Fitting an antibody to a bacterial ribonuclease P protein

A surface rich in arginine poses an awkward chemical problem. Each arginine offers both a positive charge to pair with and a long side chain to pack against, and here they lie among acidic groups, hydrophobic residues and exposed backbone. The target was the protein component of ribonuclease P from Microbacteriaceae, and the binder was an antibody Fv. All structures and binding effects described here were computed, and none was measured.

Target sequence: MLARRNRVTSGADYRIIVRRGRRTTTGTAVVSALAGPDDAPTRFGFIISKKVGNAVTRNLVRRRLKAVSAGLLHSVPPGTSIVIRVLPGMERTAWDTLQEEMASAVTRAVRTI

Starting antibody: VH: QVQLQESGPGLVKPSETLSLTCTVSGFSVSRGGWHWVRQAPGKGLEWLGVIYDDGETKYNTPFTSRLTISVDTSKNQFSLKLSSVTAADTAVYYCARQKKGAFDHWGQGTLVTVSS VL: EIVLTQSPDFQSVTPKEKVTITCRASQSVRSYLHWYQQKPDQSPKLLIKHASTLASGIPSRFSGSGSGTDFTLTINSLEAEDAATYYCQQNLDLPFTFGQGTKLEIK

A model of the two together, with the target as the first chain:
Amino acid sequence: MLARRNRVTSGADYRIIVRRGRRTTTGTAVVSALAGPDDAPTRFGFIISKKVGNAVTRNLVRRRLKAVSAGLLHSVPPGTSIVIRVLPGMERTAWDTLQEEMASAVTRAVRTI
Amino acid sequence: QVQLQESGPGLVKPSETLSLTCTVSGFSVSRGGWHWVRQAPGKGLEWLGVIYDDGETKYNTPFTSRLTISVDTSKNQFSLKLSSVTAADTAVYYCARQKKGAFDHWGQGTLVTVSS
Amino acid sequence: EIVLTQSPDFQSVTPKEKVTITCRASQSVRSYLHWYQQKPDQSPKLLIKHASTLASGIPSRFSGSGSGTDFTLTINSLEAEDAATYYCQQNLDLPFTFGQGTKLEIK
């Protein structure tokens, strides 16, 4: 699915990307994108609060976002770090809508980094 | 071929507003980030601020009360207004494009002198 | 505000020698450090982005290294046209800041 090398794993990195990244919003997410070195892997991170639902629901949302993110790796500039902060409502979003909204939001966020 | 060019008055009186425009060709201002940087004579580079395609701006702290950066997508331009100028604002003003985090294209620069 | 301190302020260099310029940040900028060249009466030109990535069209004699707080720009076998002022710049934290510049002259 989304390989470990393509994941944001450090809490410090999450904070920097959210603070400094170019922000784009959808009705169900805030997407932050930060440029980085071309020889570094593109990375995705996810922030899913308990407001989204119980552990089963949050795990489902996380799995769907990992799948969407894996599909976006080829369309994002190399070395980009992206954090997707989930808002309530994403757990009820149809798969095709989620995929389209995330692709659009990620594309807009990286356009200006 | 991306090109940026600054334009505006080269002489501004103290207490008035410095107004500059950067015309962009070969690339849309609806992409990238658009910066103003200045350089006082014989001095180093000073970042002033940025505007993005959605109108979001970020300004260097000393300038937050005096600086306005705006974008005009129909003319493919972005602009600088710096109010209440003094002799300390005399500098060469550059516009620059942010792409992948760095300033990869710069205008030629325009000297603005603040003098009575 | 992150202060970038370059060293040296000025250096007179013989052609074909190796030149090293350093940039030290007052706090970590990770890899968000870029280098620019400014020749007299010209605008700055991007040389190196993200510490070590050569910008398009820049000769391979230029290279960059470092991360965190300590960064180096290297010119391997200096050419006469490399006489210029060099600036480092960080964009990790607002306000974005430049180093004070390093002026290179040719002997």
């Amino acid at each position: 699915m989304l390989a470990r090398r393509n994941r944001v794993t450090s809490g410090a990195d999450y904070r920097i990307i959210v603070r400094r990244g170019r922000r784009t919003t959808t009705g169900t997410a805030v997407v932050s994108a930060l440029a980085g070195p071309d020889d570094a892997p593109t990375r995705f991170g996810f922030i899913i609060s308990k407001k989204v639902g119980n552990a089963v629901t949050r795990n489902l949302v996380r799995r769907r976002l990992k799948a969407v993110s894996a599909g976006l790796l080829h369309s994002v500039p190399p070395g980009t770090s992206i954090v997707i902060r989930v808002l309530p409502g994403m757990e009820r979003t149809a798969w095709d809508t989620l995929q389209e909204e995330m692709a659009s939001a990620v594309t807009r966020a990286v356009r200006t980094i | 071929q991306v090109q940026l060019q600054e334009s505006g008055p080269g002489l501004v009186k103290p207490s008035e507003t410095l107004s500059l425009t950067c015309t962009v060709s070969g690339f849309s201002v609806s992409r990238g980030g658009w910066h103003w940087v200045r350089q006082a004579p014989g001095k180093g580079l000073e970042w002033l601020g940025v505007i993005y395609d959605d109108g979001e701006t970020k300004y260097n702290t000393p300038f937050t009360s005096r600086l306005t950066i705006s974008v005009d997508t129909s003319k493919n331009q972005f602009s600088l207004k710096l109010s209440s100028v003094t002799a300390a604002d005399t500098a060469v003003y550059y516009c620059a494009r942010q792409k992948k985090g760095a300033f990869d294209h710069w205008g030629q620069g325009t000297l603005v002198t603040v003098s009575s | 505000e992150i202060v970038l301190t370059q060293s040296p302020d000025f250096q007179s260099v013989t052609p074909k020698e190796k030149v090293t310029i350093t940039c030290r940040a007052s706090q970590s900028v990770r890899s968000y450090l870029h280098w620019y060249q400014q020749k007299p009466d010209q605008s700055p030109k991007l040389l190196i982005k993200h510490a070590s990535t050569l910008a398009s069209g820049i000769p391979s004699r230029f290279s960059g290294s470092g991360s965190g707080t300590d960064f180096t720009l290297t010119i391997n076998s200096l050419e006469a046209e490399d006489a210029a002022t060099y600036y480092c710049q960080q964009n990790l934290d607002l306000p974005f800041t430049f180093g004070q510049g390093t002026k290179l002259e040719i002997k």

Residues are numbered sequentially along each chain. Every step was made on, and compared with, the best design so far, called the incumbent.

The first step, heavy-chain Glu56Trp + light-chain Leu92Gln, scored far below the starting design. Glu56, in CDR-H2, had formed a salt bridge with target Arg22, while Leu92, in CDR-L3, had hydrogen bonded through its backbone to target Arg20. The variant could not be placed reliably on the target. Losing the charge pair may have contributed, but the swaps were not tested separately.

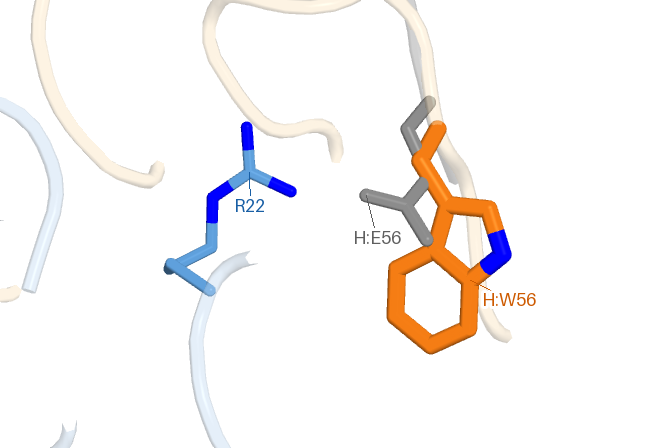
Heavy-chain Glu56Trp is overlaid on the earlier pose beside target Arg22, with the old side chain gray, the new one orange and the target blue. Each close-up shows one of several predicted models, with close polar atoms joined by dashes; the description keeps to bonds found in a majority of the models.

Heavy-chain Gly101Trp sent computed binding sharply down. This CDR-H3 glycine had shared a backbone hydrogen bond with Ile113, the target's terminal residue. With tryptophan there was no dependable pose, perhaps because such a close approach between backbones left no room for a large ring.

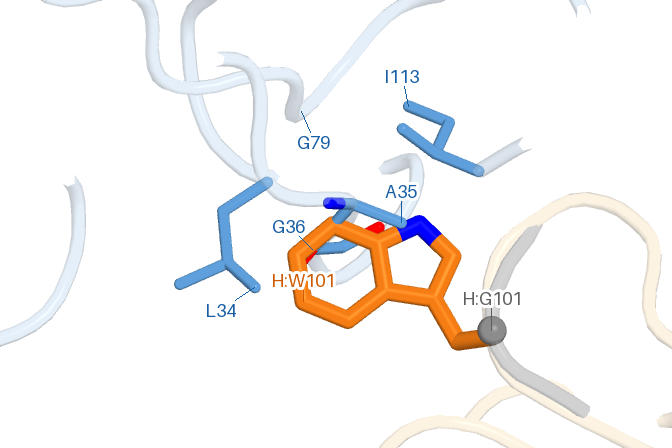
Heavy-chain Gly101Trp is overlaid on the earlier pose among target Leu34, Ala35, Gly36, Gly79 and Ile113.

Heavy-chain Arg31Gln + Gly32Asn, both in CDR-H1, scored about level with the incumbent and was not kept. Gln31 lay against target Arg111 as the arginine had, and Asn32 preserved the glycine's backbone hydrogen bond to that residue. The salt bridge from heavy-chain Asp53 to Arg111 disappeared, suggesting that it was dispensable.

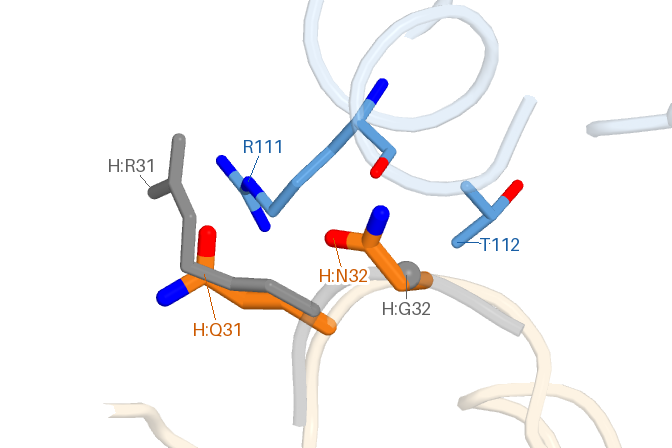
Heavy-chain Arg31Gln + Gly32Asn appears with target Arg111 and Thr112.

Heavy-chain Gly32Leu was a much poorer predicted binder. Where glycine had bonded to the backbone of target Arg111, leucine left the whole arrangement uncertain. Its branched, nonpolar side chain may have suited this spot less well than asparagine's polar one.

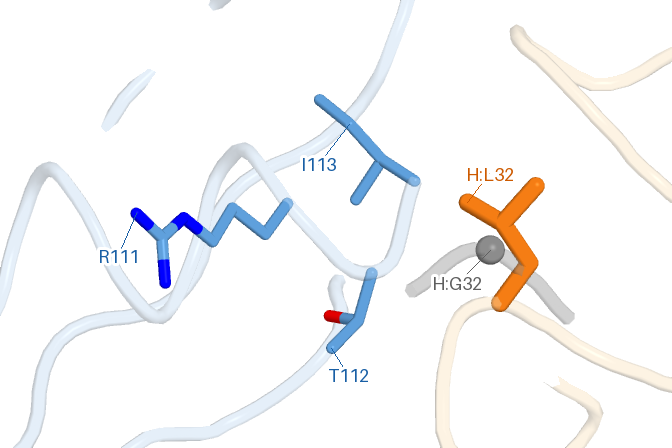
Heavy-chain Gly32Leu is shown with target Arg111, Thr112 and Ile113.

With heavy-chain Gly32Met, computed binding also fell steeply. No trustworthy pose remained in which to look for the bond to target Arg111. Methionine is flexible and unbranched, so branching alone seemed not to be the trouble.

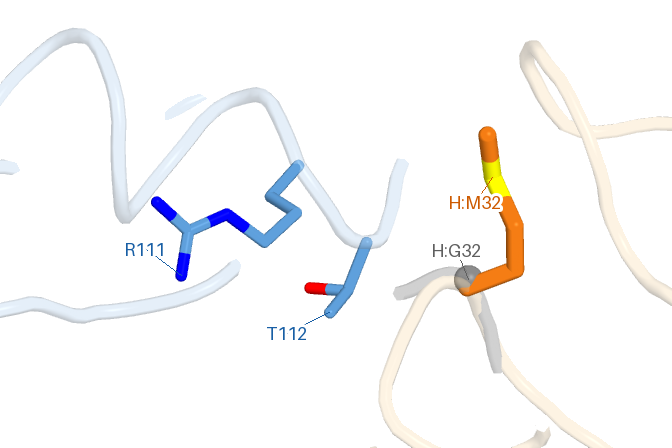
Heavy-chain Gly32Met sits beside target Arg111 and Thr112.

Heavy-chain Asp54Ser + light-chain Leu92Gln was expected to be a far weaker binder. Serine could not replace the charge in Asp54's salt bridge with target Arg22, and the other swap altered the residue bonded to target Arg20. The placement was again uncertain. Both steps containing Leu92Gln also removed an acidic partner of Arg22, so either change could have been responsible.

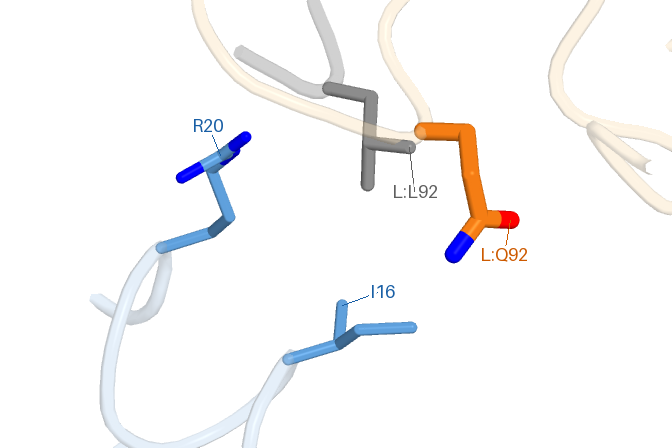
Light-chain Leu92Gln is drawn with target Ile16 and Arg20.

Heavy-chain Gly32Lys scored below the incumbent, though less drastically than leucine or methionine had. The pose that bonded Gly32 to target Arg111 gave way to an unreliable one. A long, positive side chain was plausibly a poor neighbor for that arginine.

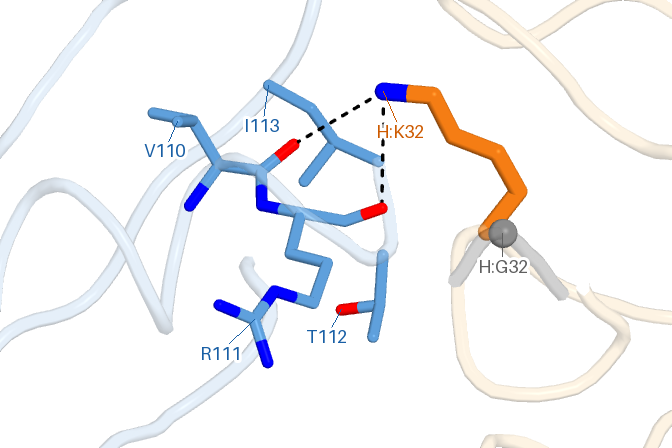
Heavy-chain Gly32Lys appears with target Val110, Arg111, Thr112 and Ile113.

Light-chain Tyr32Phe was a better predicted binder and became the incumbent. Both versions of this CDR-L1 ring rested against target Leu34, so the contacts did not explain the gain. Removing the hydroxyl may have spared the cost of burying a polar group beside a hydrophobic side chain.

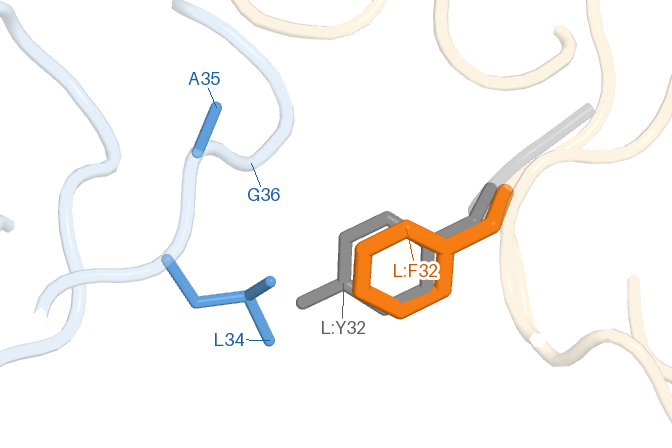
Light-chain Tyr32Phe is shown with target Leu34, Ala35 and Gly36.

Heavy-chain Gly32Tyr + light-chain Arg30Ser brought computed binding down. Tyr32 kept the backbone bond to target Arg111, so bulk there did not always disrupt the pose. Ser30, however, had no lasting contact, whereas Arg30 had formed a salt bridge with target Asp13 and leaned on target Ile16. Heavy-chain Gln98 also lost its hydrogen bond to the backbone of target Ile113. These losses offered a likely explanation without singling out either swap.

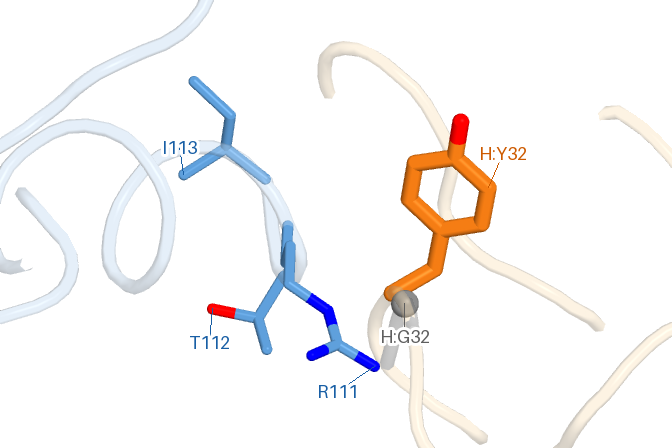
Heavy-chain Gly32Tyr is drawn with target Arg111, Thr112 and Ile113.

Heavy-chain Gly32Leu + light-chain Arg30Gly scored far below the incumbent, and no convincing complex emerged. The leucine, at the position bonded to target Arg111, had already been damaging alone. Glycine additionally removed the side chain that had reached target Asp13 and Ile16.

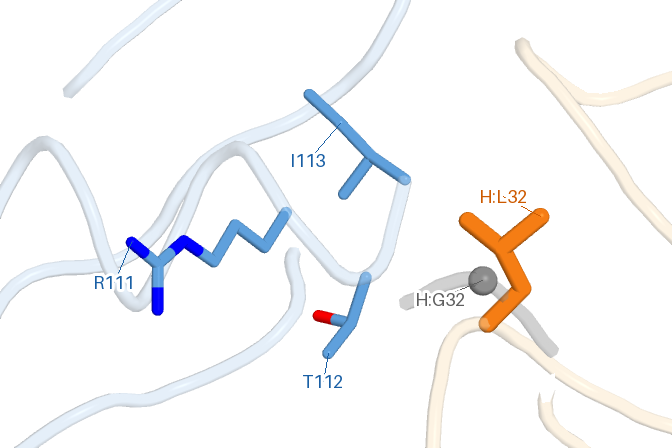
Heavy-chain Gly32Leu appears beside target Arg111, Thr112 and Ile113.

After heavy-chain Arg31Gly, computed binding went up, and the swap was carried forward with light-chain Phe32. Glycine only grazed target Arg111, where arginine had packed against it, but the backbone of neighboring heavy-chain Ser30 gained a hydrogen bond to Arg111. Relief of charge repulsion may have helped. Because glutamine had also removed the charge in an earlier pair without a net gain, backbone freedom may have mattered too.

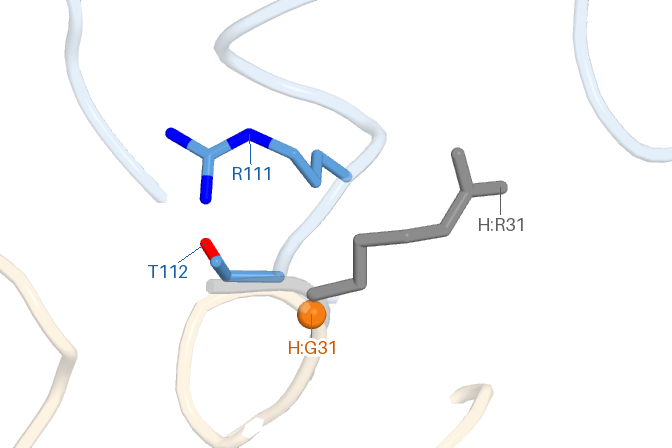
Heavy-chain Arg31Gly is shown with target Arg111 and Thr112.

Heavy-chain Gly31Ala + Asp53Ser scored above the incumbent and replaced it. Alanine restored packing against target Arg111 without restoring a positive charge. Ser53 gave up the aspartate's salt bridge to Arg111 and only brushed target Thr112, while heavy-chain Gln98 regained a hydrogen bond to the Thr112 backbone. A closer fit apparently outweighed the charge pair, though neither swap could claim the credit alone.

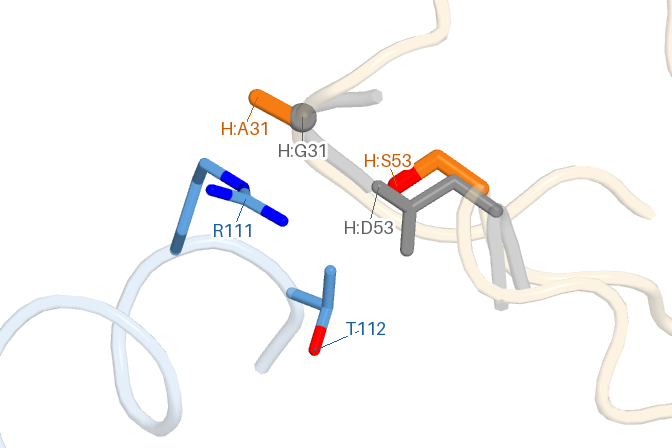
Heavy-chain Gly31Ala + Asp53Ser is drawn with target Arg111 and Thr112.

Heavy-chain Ser53Asp + light-chain Leu92Tyr was a far poorer predicted binder, even though the restored aspartate formed salt bridges with target Arg22 and Arg111. Tyr92 still lay against target Ile16 but lacked leucine's backbone bond to target Arg20. On the heavy chain, Tyr52 lost its packing with target Thr112, and Gln98 lost both its bond to Thr112 and its packing with target Ile113. The added charge pairs evidently did not compensate.

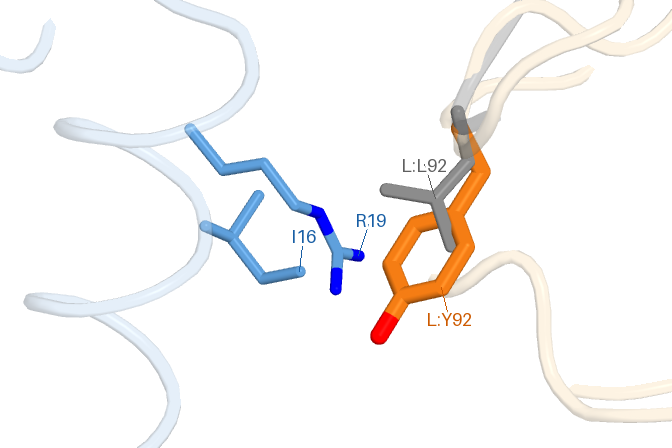
Light-chain Leu92Tyr appears with target Ile16 and Arg19.

Heavy-chain Ser30Thr left computed binding essentially unchanged, and serine stayed. In the incumbent, Ser30 made only glancing contact with target Arg111 and Thr112. Threonine formed a hydrogen bond to Arg111, which may have done little more than replace one with water.

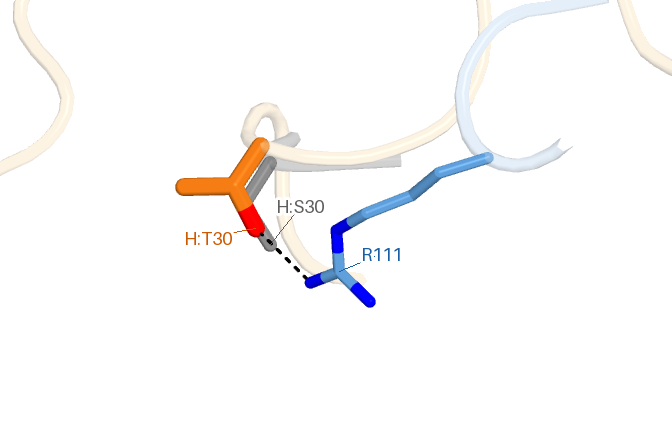
Heavy-chain Ser30Thr sits beside target Arg111.

Heavy-chain Tyr52Asp was expected to be a much weaker binder. The CDR-H2 ring had packed against target Arg22 and Thr112, and without it the antibody had no well-defined placement. A short carboxylate probably could not replace that broad surface, and it would have added negative charge near heavy-chain Asp54 and Glu56.

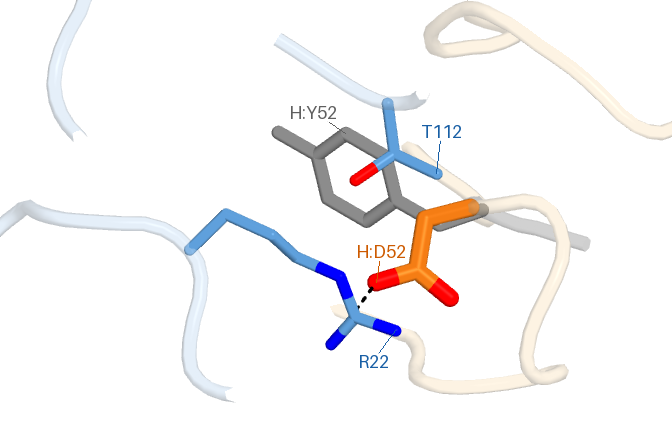
Heavy-chain Tyr52Asp is shown with target Arg22 and Thr112.

Light-chain Leu92Tyr on its own scored far below the incumbent. Contact with target Ile16 survived, but target Arg20 lost both the backbone bond from position 92 and its packing with light-chain Phe96. Heavy-chain Gln98 also lost its bond to target Thr112, suggesting that the larger ring shifted the wider interface. This swap was thus enough to cause a large drop without Ser53Asp.

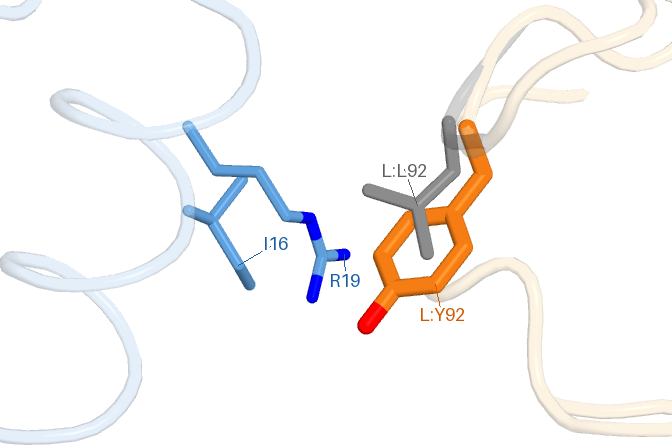
Light-chain Leu92Tyr is drawn beside target Ile16 and Arg19.

The best design overall carried heavy-chain Arg31Ala + Asp53Ser and light-chain Tyr32Phe. It was a far better predicted binder than the start, with a confidently modelled interface.

Final antibody: VH: QVQLQESGPGLVKPSETLSLTCTVSGFSVSAGGWHWVRQAPGKGLEWLGVIYSDGETKYNTPFTSRLTISVDTSKNQFSLKLSSVTAADTAVYYCARQKKGAFDHWGQGTLVTVSS VL: EIVLTQSPDFQSVTPKEKVTITCRASQSVRSFLHWYQQKPDQSPKLLIKHASTLASGIPSRFSGSGSGTDFTLTINSLEAEDAATYYCQQNLDLPFTFGQGTKLEIK

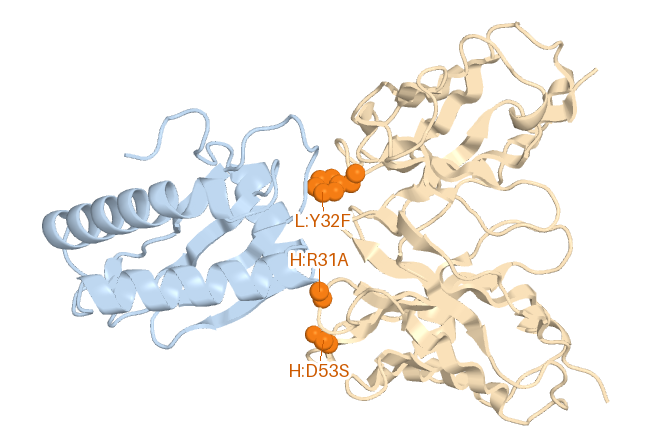
The whole final complex shows the target in pale blue and the antibody in pale orange, with side chains that differ from the start as orange spheres.

The predictions favored a binder that held the target's tail, Arg111 to Ile113, through backbone hydrogen bonds from heavy-chain Gly32, Lys100 and Gly101, supported by Gln98. Nearby, they favored a small, neutral residue at heavy-chain position 31, with alanine doing best in combination with Ser53. Target Arg22 was met by an aromatic ring at heavy-chain position 52 and acids at 54 and 56. On the light chain, the preferred residues were Phe32 against target Leu34, Leu92 at target Ile16 and Arg20, and positive Arg30 opposite target Asp13. In the final model, heavy-chain Lys100 and light-chain Lys49 also paired with target Asp38, and light-chain Asp93 with target Arg19, although those positions were never varied.

The predictions disfavored leucine, methionine or lysine at heavy-chain position 32, tryptophan at 101 and aspartate at 52, as well as tyrosine at light-chain position 92. Overall, they favored keeping the close backbone fit and existing packing over adding salt bridges to the target's arginines.